# Mutating a minibinder against a TipAS antibiotic-recognition domain

The starting design was an 83-residue minibinder that laid a five-stranded sheet across the helices of a TipAS antibiotic-recognition domain-containing protein from Amycolatopsis.

Target: MTEAWERARRRRQLTHAVLDGLVDQRNPVLTHAQCASIEAEFGDLDSFLGEVQAYWYRAFDARLDQLLAEDDPELGARVDALWQALSREQPAARRLLDAYADRPTLRAGQEHHRQRLLTATGADQEFFRKQRAMT

Starting binder: MSDVELSEEEAAEVLAAAREALAAGESRATRTTPSGNTYIYVSDSGDPVEVDVFINPDDGDWERFVYALDDDGLFAVAERAPR

The binder's Y39, Y41, F54 and W62 gathered around target A62, while its A68, F75 and V77 lay along the target's first helix, between W5 and R12. All structures and binding changes here were computed, and none was checked by experiment.

## 1. R28D, F54S, R83K

Binder R28 formed a salt bridge with target D65, F54 rested on target R58, A59 and A62, and the R83 backbone hydrogen-bonded to target Q90. The mutant was far less likely to bind, by the model, and could not be placed reliably. Putting an acid beside an acid and removing a central ring could each have contributed.

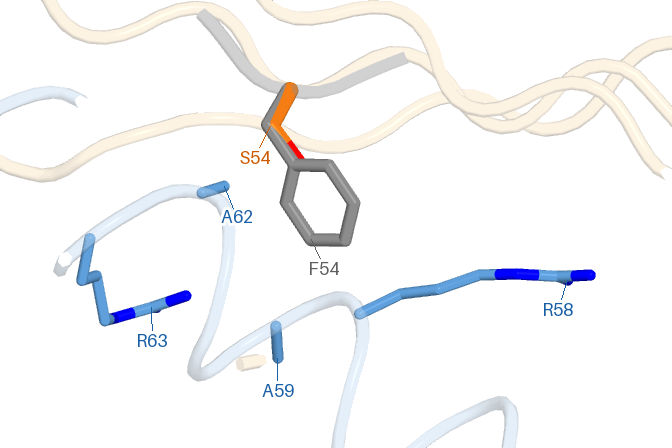
F54S near target R58, A59, A62 and R63, overlaid on the earlier pose, with the old side chain gray, the new one orange and target residues blue. Only one of the repeated predictions is pictured each time, with dashes for its possible hydrogen bonds; the text goes by what most predictions agree on, which may be fewer bonds.

## 2. P48K, F75Y

Binder P48 touched target A4 and W5, and F75 also leaned on that tryptophan. Predicted affinity decreased. K48 lay against target W5 and A8, while Y75 met target M1 instead of W5. Replacing proline may have loosened the loop, though either mutation could be responsible.

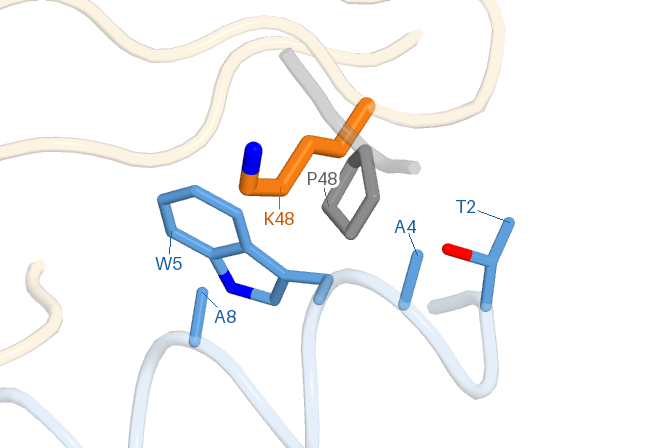
P48K with target T2, A4, W5 and A8.

## 3. D70W, A81W

Binder D70 sat against target W5, and A81 only grazed target H16 and Y55. This pair ranked worse. W70 reached target M1 and A4, and W81 met target H16, so the contacts offered no clear explanation.

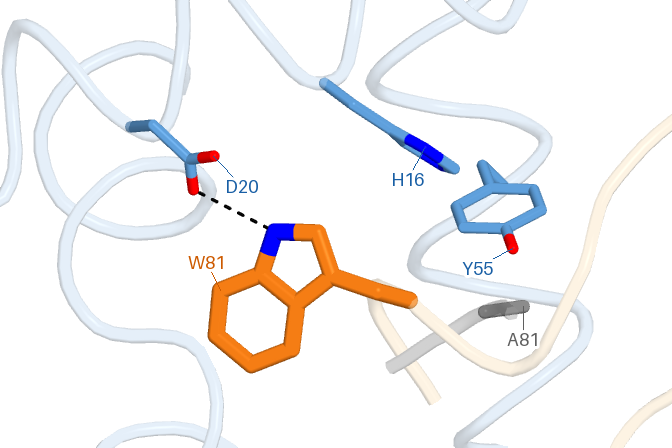
A81W with target H16, D20 and Y55.

## 4. Y39L, E50D

Binder Y39 covered target A62, D65 and Q66 and hydrogen-bonded to the last, while E50 paired with target R12. The result was a large predicted loss. L39 retained only target A62, D50 had no stable partner, and binder N56 let go of target Q66. Both replacements were probably too short, and leucine cannot supply tyrosine's hydrogen bond.

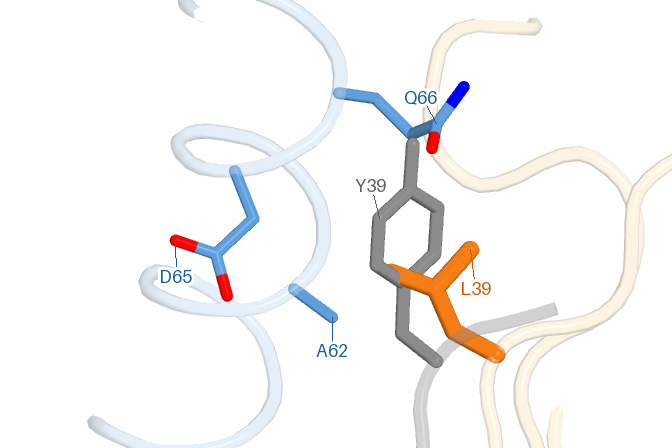
Y39L with target A62, D65 and Q66.

## 5. Y41V, R64P

Binder Y41 lay over target R58, D61 and A62, with hydrogen bonds to that helix's backbone and to D65. Binder R64 touched target Y55 and bonded to its backbone. Predicted affinity fell sharply, and no trustworthy complex emerged. Valine covers much less surface than a ring, and proline disrupts strand hydrogen bonding, so either could have done the damage.

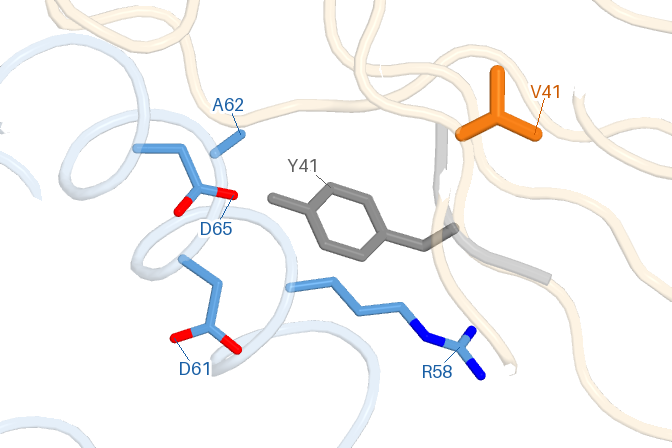
V41 from Y41V, overlaid on the earlier pose, with target R58, D61, A62 and D65.

## 6. R64Y, F75K

Binder R64 contacted target Y55, and F75 contacted target W5. The mutant ranked better and became the working design. Y64 hydrogen-bonded to target R12, and K75 kept the W5 contact, as lysine's hydrocarbon stem allows. Binder D52 also gained a salt bridge to target R12, and R80 engaged target H16. Removing a positive charge near the target's arginines may have helped, but neither mutation was tested alone.

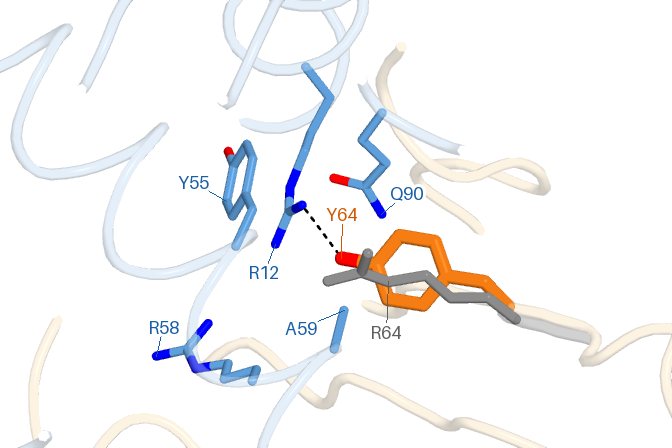
R64Y with target R12, Y55, R58, A59 and Q90.

## 7. P82A, R83A

In the working design, binder P82 nestled against target H16, L19 and Y55. Binder R83 paired with target D20 and made backbone hydrogen bonds to target A92 and A93. The double alanine gave a predicted loss. A82 had no lasting contact, A83 merely brushed target R63, E89 and Q90, and binder R80 lost its bonds to target H16 and D20. The tail apparently needed proline's shape, arginine's charge, or both.

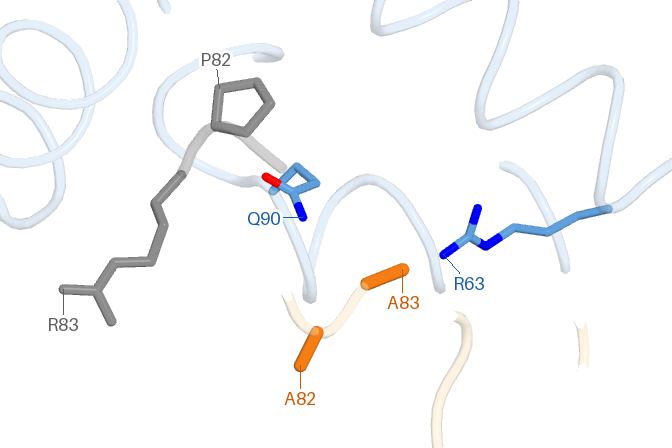
R83A and P82A with target R63 and Q90, the old binder overlaid on the new pose.

## 8. K75A, R80N

Binder K75 touched target W5, while R80 lay on target H16, bonded to it through the backbone and paired with target D20. This mutant ranked far worse. A75 still reached the tryptophan, but N80 hardly met the histidine. The vanished salt bridge made R80N the likelier cause, though less coverage of the tryptophan could also have mattered.

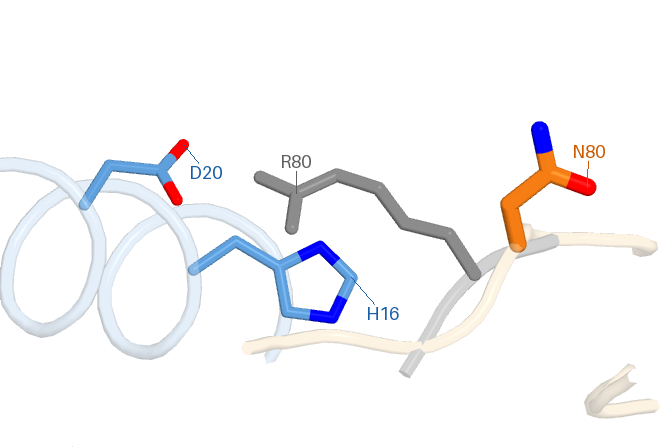
R80N with target H16 and D20.

## 9. E50P, V66W, A68T

Binder E50 paired with target R12, V66 touched the same arginine, and A68 sat on target W5. The model judged binding much less likely. P50 touched R12 without a charge to offer, W66 spread across target R12, T15, H16 and Y55, and T68 only skimmed target R9. Binder D47, Y64 and A76 lost hydrogen bonds to the first helix, suggesting that added bulk or a strand proline had unseated the sheet.

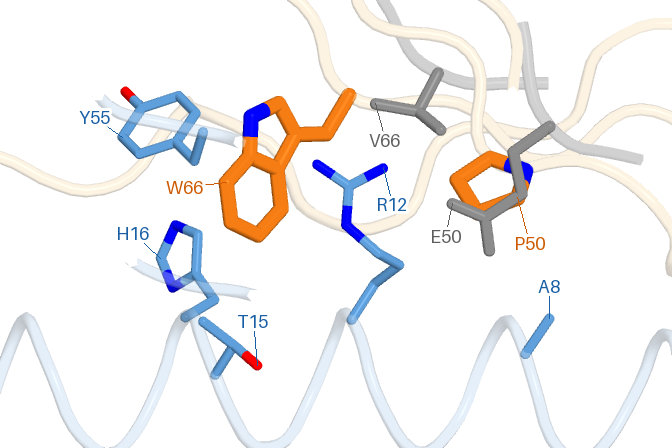
V66W and E50P with target A8, R12, T15, H16 and Y55.

## 10. Y41E, R80N

Binder Y41 covered target R58, D61 and A62 and bonded to target D65, while R80 held target H16 and D20. A large predicted loss followed, with no dependable placement. Glutamate would put negative charge near target D61 and D65 while removing a ring. However, R80N had already appeared in a large loss, so Y41E could not take all the blame.

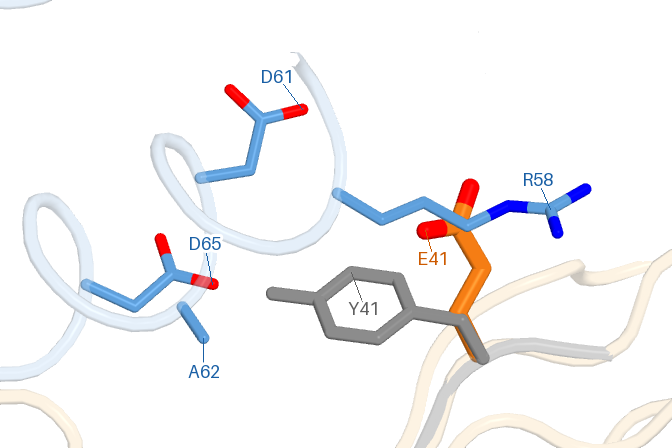
Y41E overlaid on the earlier pose, with target R58, D61, A62 and D65.

## 11. E50D, V77Y

Binder E50 formed a salt bridge with target R12, and V77 fitted against target A8, R9 and R12. Predicted affinity decreased steeply. D50 kept the bridge this time, and Y77 contacted target W5, R9 and R12. Binder A76 lost its backbone bond to target W5, and R80 lost its pairing with target D20. Tyrosine may have been too large for valine's spot, although E50D had also featured in an earlier loss.

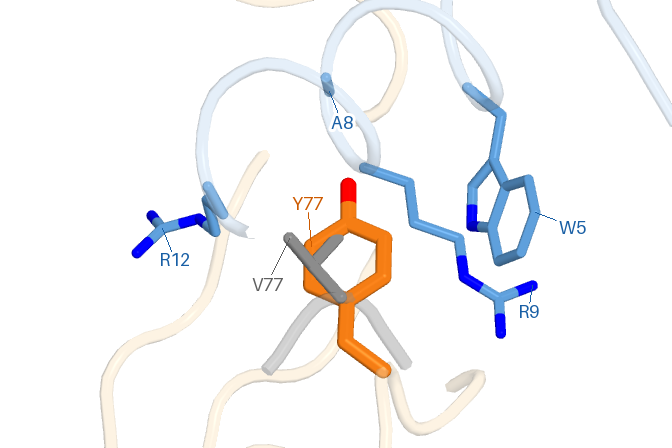
V77Y with target W5, A8, R9 and R12.

## 12. D47P, A81R

The backbone of binder D47 hydrogen-bonded to target R7, and A81 lay just within reach of target H16 and Q90. The mutant ranked much worse. P47 only grazed target M1, and R81 did little more at target H16. Their binder neighbors suffered too: P48 left target A8, R80 left target D20, and P82 left target Y55. Both loops had probably changed shape.

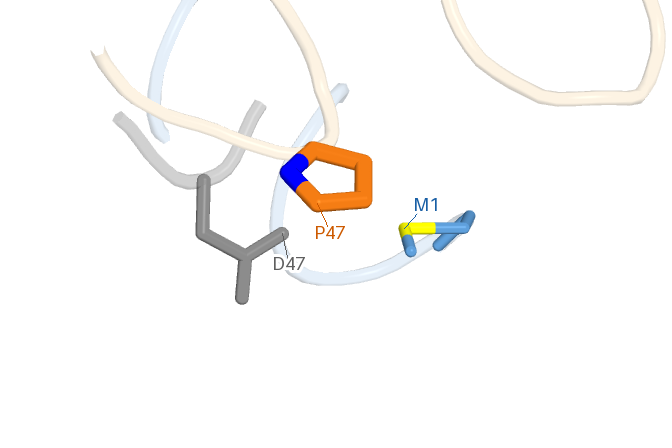
D47P with target M1, the old binder overlaid on the new pose.

## 13. N37R, W62Y

Binder N37 hydrogen-bonded to target Q66, and W62 lay across target A62, R63 and Q66. By the model, this mutant was far less likely to bind, and its position on the target was unresolved. Tyrosine's smaller ring may have covered that patch poorly, but the two mutations were not separated.

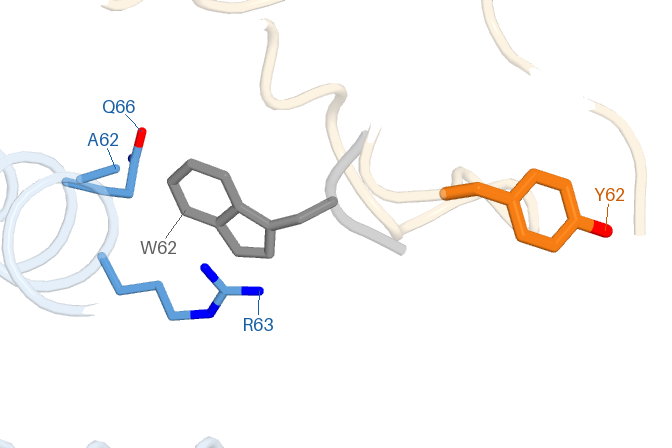
W62Y overlaid on the earlier pose, with target A62, R63 and Q66.

## 14. D52L, A78D

Binder D52 formed salt bridges with target R12 and R58, while A78 scarcely reached target R12 and H16. Predicted affinity increased, and this became the working design. L52 settled against target Y55 and R58, and D78 touched both R12 and H16 and hydrogen-bonded to the histidine. The new packing and an acid relocated along the basic first helix plausibly outweighed the lost salt bridges.

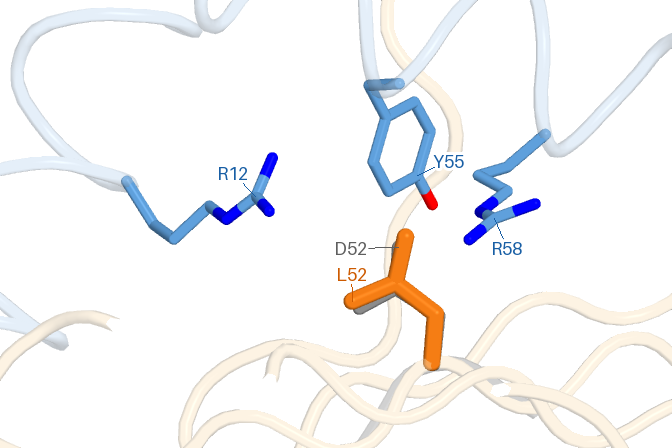
D52L with target R12, Y55 and R58.

## 15. N37R, Y41F, L52E

Binder N37 now only brushed target Q66. Y41 covered target R58, D61 and A62 and bonded to the A62 backbone and D65, while L52 touched target Y55 and R58. The trio gave a predicted gain and was carried forward.

R37 stayed peripheral, near target Q66 and A69. F41 kept the ring contacts without the hydrogen bonds, and E52 kept leucine's contacts while restoring a salt bridge to target R58. Glutamate's combination of reach and charge was a plausible reason, though not an isolated one. Tolerance of N37R here also pointed toward W62Y as the problem in mutant 13.

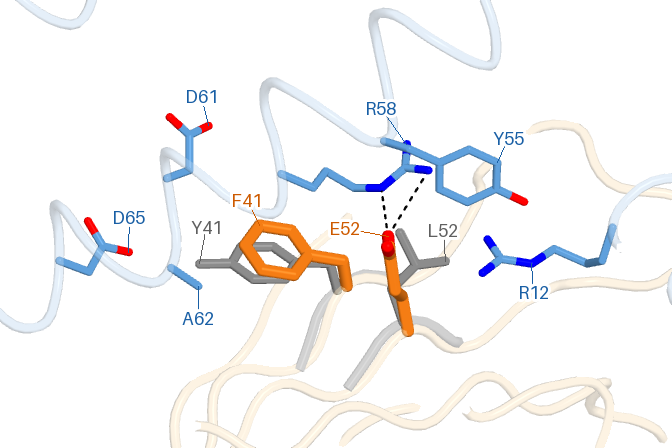
Y41F and L52E with target R12, Y55, R58, D61, A62 and D65.

## 16. F54K, L69F

Binder F54 rested on target R58, A59 and A62, and L69 had only a glancing contact with target M1. The mutant ranked far below the working design. K54 touched the same residues as the ring had, F69 found no consistent partner, and binder Y39 lost its hold on target Q66. A flexible cation beside target R58 was probably a poor substitute for a flat, nonpolar ring.

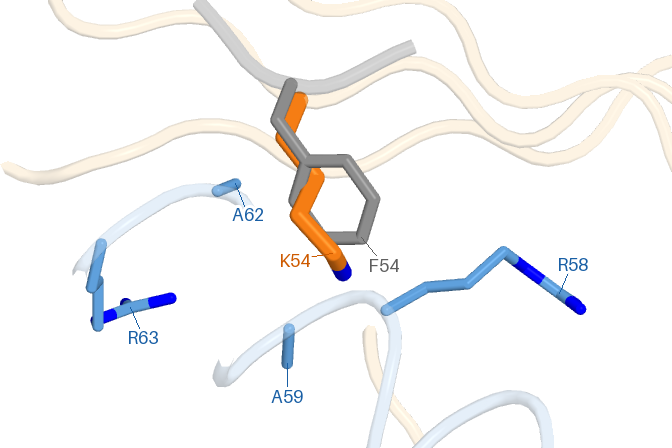
F54K with target R58, A59, A62 and R63.

## 17. R28A, D70N

Binder R28 bridged target D61 and D65, despite lying near target R116, and D70 touched target M1. The predicted loss was large. Neither replacement held a stable contact, and hydrogen bonds disappeared between binder Y39 and target Q66 and between binder E50 and target Y55. Losing the arginine's salt bridges seemed the likelier cause, consistent with mutant 1.

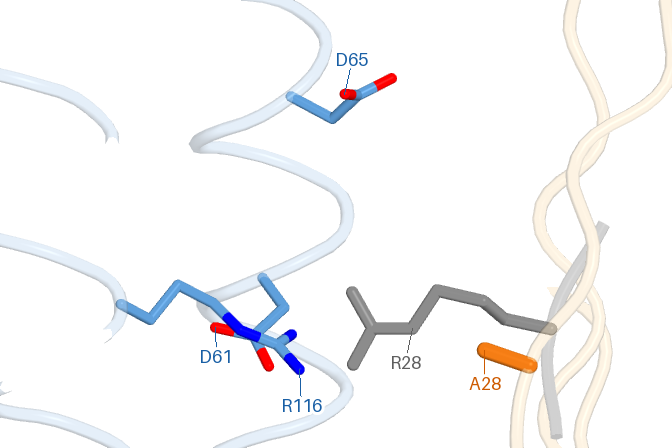
R28A with target D61, D65 and R116.

## The resulting design and what the target favors

Mutant 15 was the best overall, ranking far better than the start with a confidently modelled interface. It carried N37R, Y41F, D52E, R64Y, F75K and A78D.

Final binder: MSDVELSEEEAAEVLAAAREALAAGESRATRTTPSGRTYIFVSDSGDPVEVEVFINPDDGDWEYFVYALDDDGLKAVDERAPR

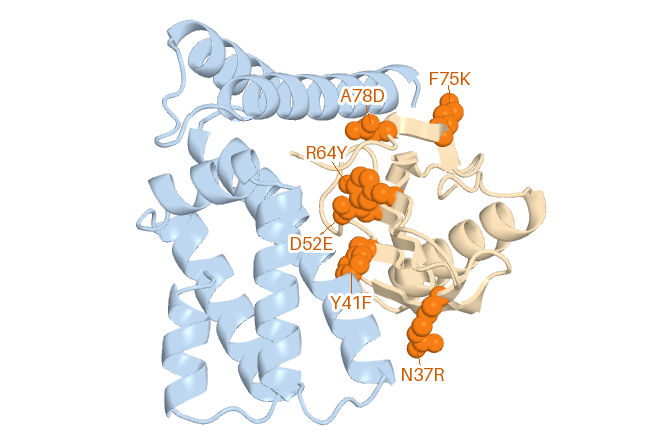
The final complex, with the target pale blue, the binder pale orange and side chains that differ from the start as orange spheres.

The predictions favored an aromatic cluster over the target helix running from R58 to Q66, supplied by binder Y39, F41, F54 and W62. At binder position 41 the ring seemed to matter more than the hydroxyl. Around this cluster, they favored complementary charges: binder R28 for target D61 and D65, E52 for target R58, and D78 for target R12.

Along the target's first helix, they favored compact side chains at binder 66, 68 and 77, tyrosine at 64 to bond with target R12, and lysine at 75 against target W5. Binder E50, which ended up bonded to target Y55, was best left in place. In the binder's tail, R80 and R83 suited target D20, and P82 suited target Y55.

Because mutations always came in groups, these preferences remain inferences. The predictions argued against removing the central rings, stripping the arginines that faced target acids, introducing prolines into contacting strands or loops, and adding bulk along the first helix merely to touch more of the target.